# Substitutions in a minibinder against a tunicate CLIC domain

The target is a CLIC N-terminal domain-containing protein from Tunicata.

Target sequence: MAESVVQGVSEMKLTDDVNEIHTVNENGETTEHFISLMIKAGSDRECVGCCPFSQRLFMILWLKGVVFQVTTVDKATVPKNISDISPGCNPPFLIFNGEVLNDIQKCEDFIEAELYPPRYPKLSCKHPNSNNIGSDIFAKFSALAKFKGNPNDPKRQGMVNKLNNELSKLNNYLNEPLDDEIDEGSDESEPQKSTRKFVDGNTMTMADCNLMPKLNMIRVAGREMLNYEIPCKFDGIHRYLNTADATDEFTQTCPDDGEIVWTYGGRKPRPKLVKH

Starting binder: DEEKEKYIEEQTQVLLRQAKRKGIEGVTEEQARKVVEAYVDRNWDEVKKYMKELGLVPSYPIFLPPWKKQ

Every structure here is modelled, and each reported effect rests on a computed assessment of the interface rather than a measurement.

## The binder's strand and the loop after it

The first variant changes binder tyrosine 60 to histidine, at a strand position resting against target Val48, Phe58 and Val70. It is a better predicted binder and becomes the running best. His60 keeps both valine contacts but leaves Phe58, and a salt bridge from binder Lys52 to target Glu46 disappears. These losses do not explain the gain.

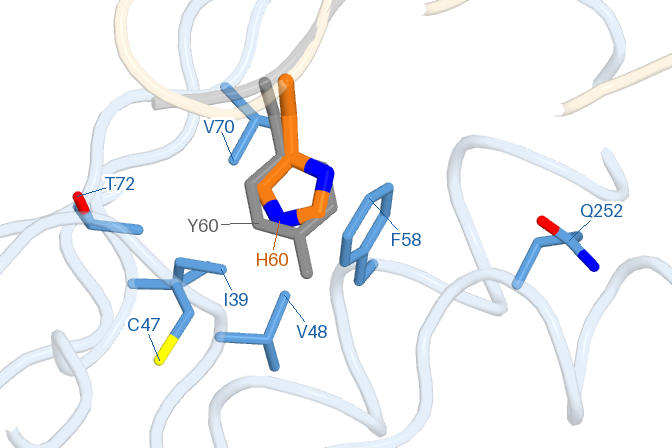
Tyrosine 60 to histidine near target Val48, Phe58 and Val70, with the old side chain gray, the new one orange and target residues blue. Throughout, dashed lines are the polar contacts of just the one model drawn; the text goes by what most predictions agree on, which may be fewer bonds.

Binder Pro65 lies in a loop against target Gly65 and Val67. Changing proline 65 to asparagine gives a poorer predicted binder, which the model cannot place with confidence. Proline's ring restricts the backbone and offers a nonpolar surface, and asparagine may fall short in both respects.

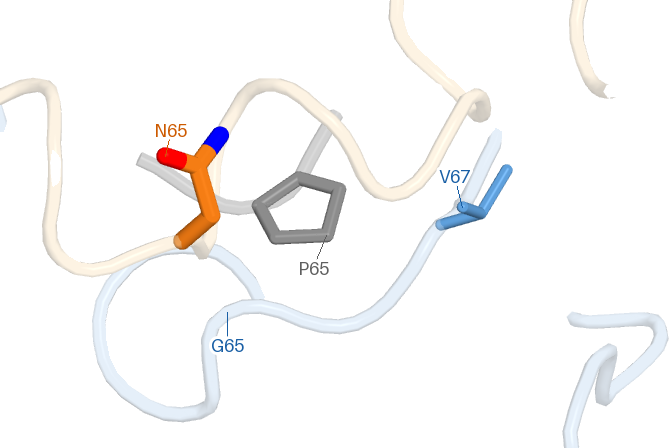
Proline 65 to asparagine, overlaid on the earlier pose beside target Gly65 and Val67.

## The first helix

Binder Arg17 forms a salt bridge with target Glu32. With arginine 17 to glutamine, the variant underperforms the running best in silico by a wide margin, and its position on the target becomes uncertain. Glutamine is shorter and neutral, so the lost charge pairing is a likely cause.

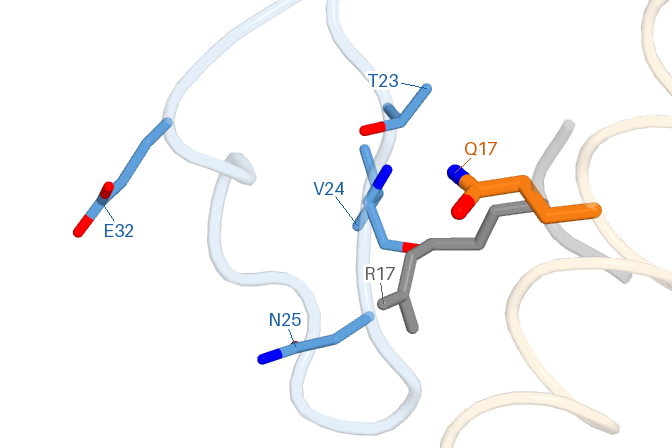
Arginine 17 to glutamine, with target Thr23, Asn25 and Glu32.

## The strand's backbone and its surroundings

Next comes proline 61 to methionine, where the binder's proline only grazes target Phe68, Gln69 and Val70. This is a much better predicted binder and takes over as the running best, with His60 retained. Met61 makes a backbone hydrogen bond with target Val70. Binder Ser59 gains one with target Thr72, while binder Lys22 and Pro65 settle against target Gln69 and Val66, respectively.

Proline lacks the amide hydrogen that strands donate when they pair. Restoring it probably lets the binder align along the target's strand, so the benefit may owe more to removing proline than to methionine itself.

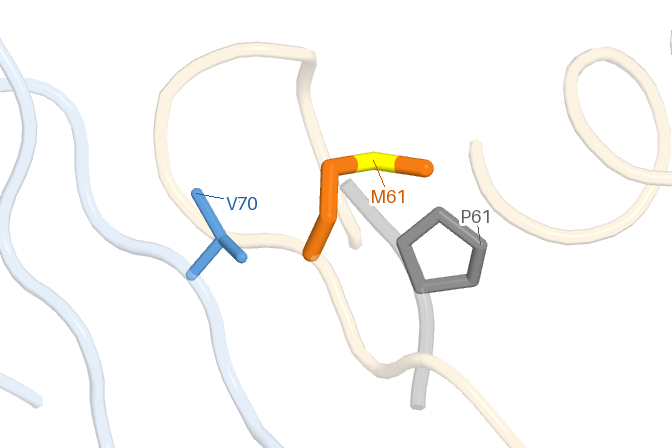
Proline 61 to methionine beside target Val70.

In the binder's first helix, Lys22 lies against target Gln69 and hydrogen bonds to it. Lysine 22 to tryptophan makes a far poorer predicted binder. The ring touches target Phe34, Ser36 and Gln69, but the hydrogen bond is gone, as is one from binder Gln18 to the same glutamine. Binder His60 and Pro65 also lose touch with target Thr71 and Val66, respectively. The added bulk seems to disrupt polar contacts that matter more than the new packing.

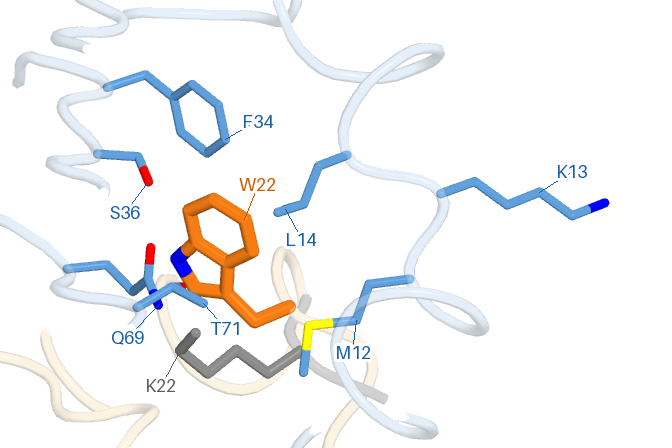
Lysine 22 to tryptophan among target Phe34, Ser36 and Gln69.

Just before the strand, binder Ser59 touches target Glu46 and shares a backbone hydrogen bond with target Thr72. The variant with serine 59 to tryptophan underperforms in silico. Trp59 preserves both interactions and adds packing against Thr72. Farther along, binder Pro65 loses target Gly65 and Val66, and binder Pro66 takes up the Gly65 contact. A large ring at one end of the strand may unsettle the loop at the other.

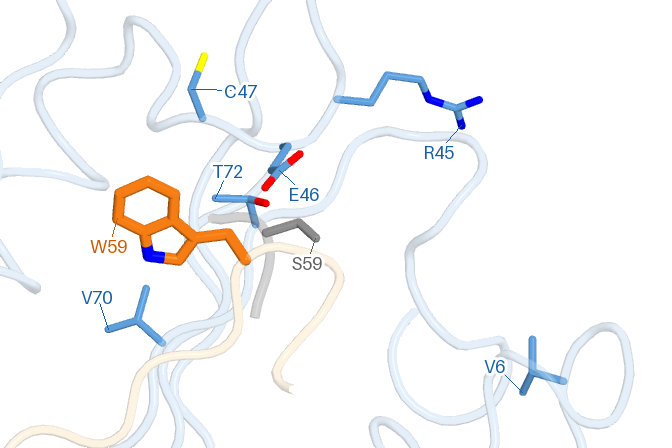
Serine 59 to tryptophan near target Glu46 and Thr72.

## The hydrophobic patch and the adjoining loop

Binder Phe63 nestles among target Phe58, Trp62, Phe68 and Val70, with a backbone hydrogen bond to Phe68. Phenylalanine 63 to leucine yields a much poorer predicted binder. Leu63 keeps the backbone bond and the aromatic neighbours but no longer reaches Val70. The contacts of binder His60 with target Thr71 and binder Pro65 with target Val66 also lapse. Leucine is hydrophobic too, but apparently lacks the reach and flat face that suit this patch.

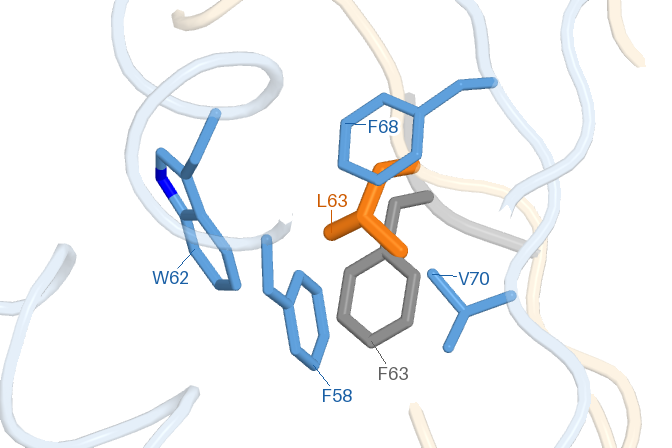
Phenylalanine 63 to leucine among target Phe58, Trp62, Phe68 and Val70.

In the running best, binder Pro65 spans target Gly65, Val66 and Val67. Proline 65 to valine underperforms heavily in silico. The binder adopts a different pose, in which its Val65 has no lasting contact with the target. Since polar asparagine and nonpolar valine both fare worse here, proline's shape and backbone constraint probably count for more than hydrophobicity alone.

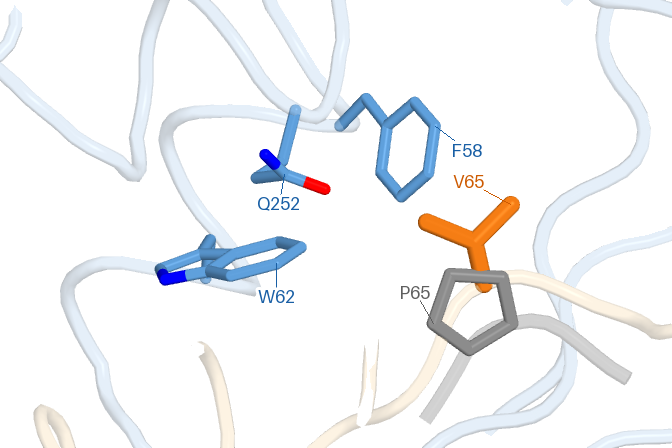
Proline 65 to valine, with the earlier binder overlaid on the new pose and target Phe58, Trp62 and Gln252 drawn.

The next substitution, phenylalanine 63 to tyrosine, returns to the binder ring that sits among target Phe58, Trp62, Phe68 and Val70. The variant outperforms the running best in silico and replaces it, so Tyr63 joins His60 and Met61. Tyrosine retains the same packing partners and backbone bond, though binder His60 loses target Thr71. Set beside leucine, this suggests that the patch favors an aromatic ring. The hydroxyl makes no identified hydrogen bond, leaving the advantage over phenylalanine unexplained.

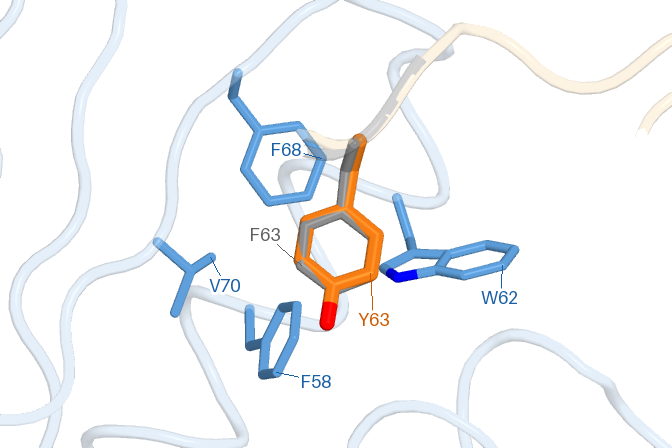
Phenylalanine 63 to tyrosine among target Phe58, Trp62, Phe68 and Val70.

## The flanking helices and the end of the strand

Lys48, in the binder's third helix, hydrogen bonds to target Gln252. After lysine 48 to methionine, the variant performs about as well in silico, and the running best stands. Met48 finds no consistent partner, while binder Arg21 gains a salt bridge with target Glu20. The lysine's hydrogen bond may contribute little, or the new bridge may offset its loss.

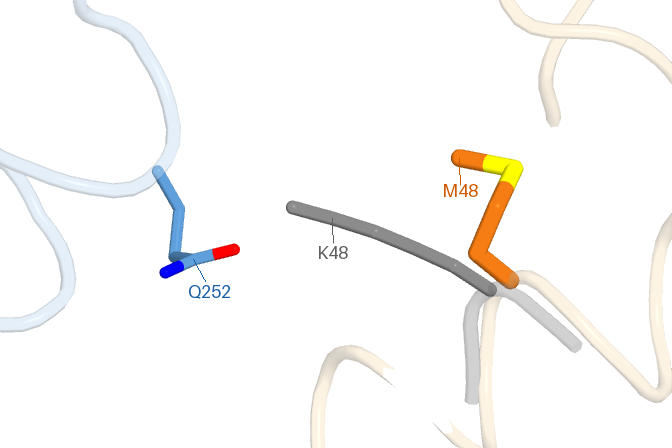
Lysine 48 to methionine near target Gln252.

Binder Leu64, just past the strand, only brushes target Val66 and Val67. With leucine 64 to valine, the design is a far poorer predicted binder. Val64 sits against Val67, but the pose shifts. Binder Lys22 loses its hydrogen bond to target Gln69, and binder Arg21 forms a salt bridge with target Glu20. Valine branches close to the backbone and may alter the loop's shape, which would explain how a residue with so little contact can matter so much.

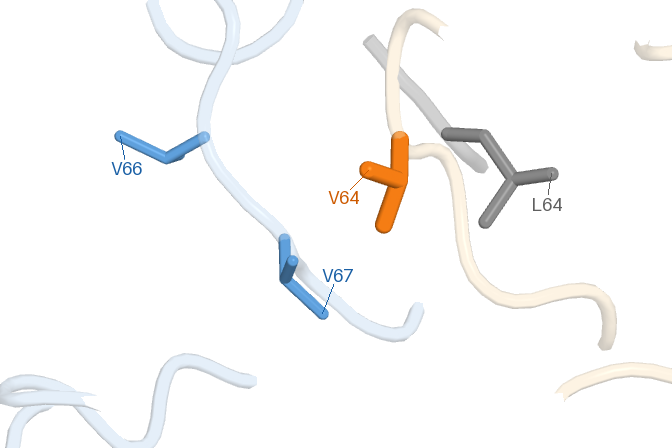
Leucine 64 to valine beside target Val66 and Val67.

Binder Arg21, in the first helix, leans on target Phe34. Arginine 21 to methionine gives a comparable predicted binder and is not carried forward. Met21 touches target Ile21 instead. Unlike the charge on binder Arg17, this one appears dispensable.

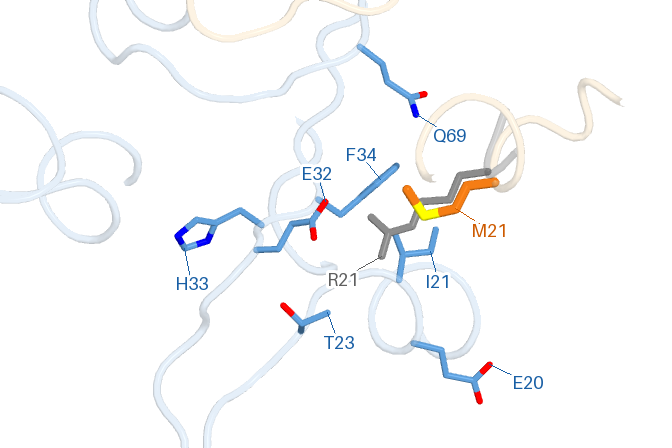
Arginine 21 to methionine near target Glu20, Ile21 and Phe34.

Lysine 48 to phenylalanine puts a ring in place of the binder side chain that hydrogen bonds to target Gln252. In silico performance is essentially unchanged, and the running best keeps its lysine. Phe48 meets target His276. Together with the methionine result, this suggests that the bond to Gln252 is not essential.

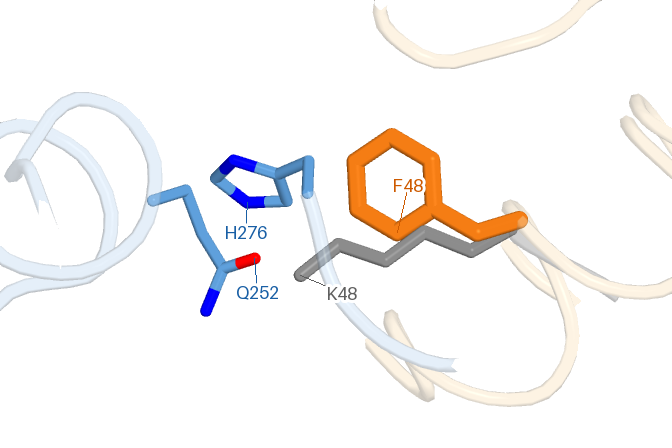
Lysine 48 to phenylalanine with target Gln252 and His276.

Arginine 21 to tyrosine again replaces the binder residue resting on target Phe34. The variant is roughly level with the running best in silico and is not kept. Like methionine, tyrosine contacts target Ile21, so this position seems able to trade one hydrophobic neighbour for another at little cost.

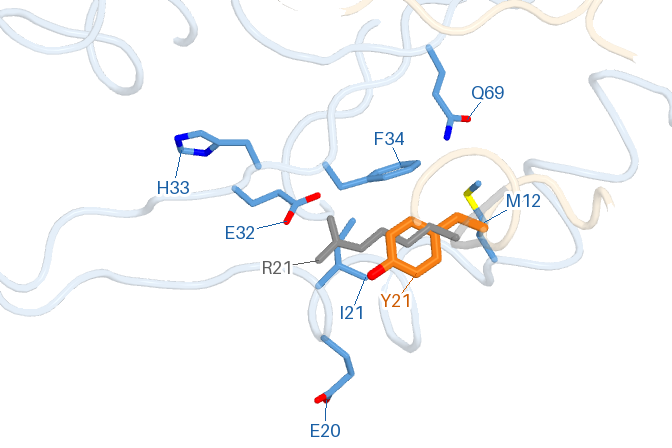
Arginine 21 to tyrosine near target Ile21, Glu32 and Phe34.

## The whole interface

The best design overall combines tyrosine 60 to histidine, proline 61 to methionine and phenylalanine 63 to tyrosine. It is a far better predicted binder than the starting design, and its interface is modelled with confidence.

Final binder: DEEKEKYIEEQTQVLLRQAKRKGIEGVTEEQARKVVEAYVDRNWDEVKKYMKELGLVPSHMIYLPPWKKQ

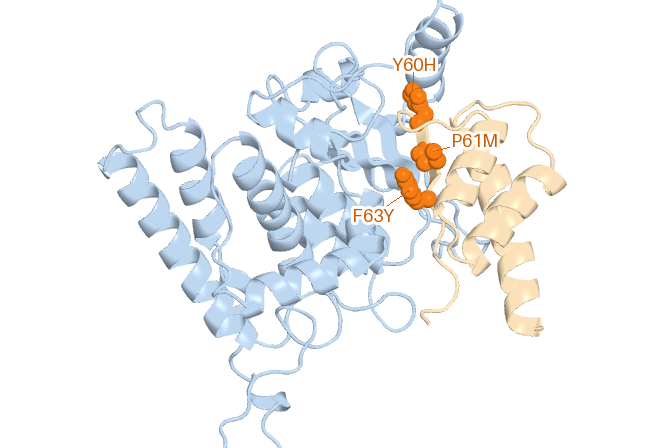
The final complex, with the target pale blue, the binder pale orange and the substituted side chains as orange spheres.

The predictions favor a binder strand whose backbone pairs with target Phe68, Val70 and Thr72, with a residue at binder position 61 that can donate a backbone hydrogen bond. Binder position 63 calls for an aromatic ring, preferably tyrosine, against target Phe58, Trp62, Phe68 and Val70. On either side, histidine is preferred to tyrosine at 60, and Ser59, Leu64 and Pro65 are best retained.

In the first helix, the predictions favor binder Arg17 opposite target Glu32 and a slender hydrogen bond donor such as binder Lys22 at target Gln69. Binder Arg42 and Trp44 engage target Asp248 in both the starting and final designs, but their importance is untested. Binder positions 21 and 48 tolerate the replacements tried. The binder changes to avoid are tryptophan at 22 or 59, loss of the charge at 17, proline at 61, leucine at 63, valine at 64, and asparagine or valine at 65.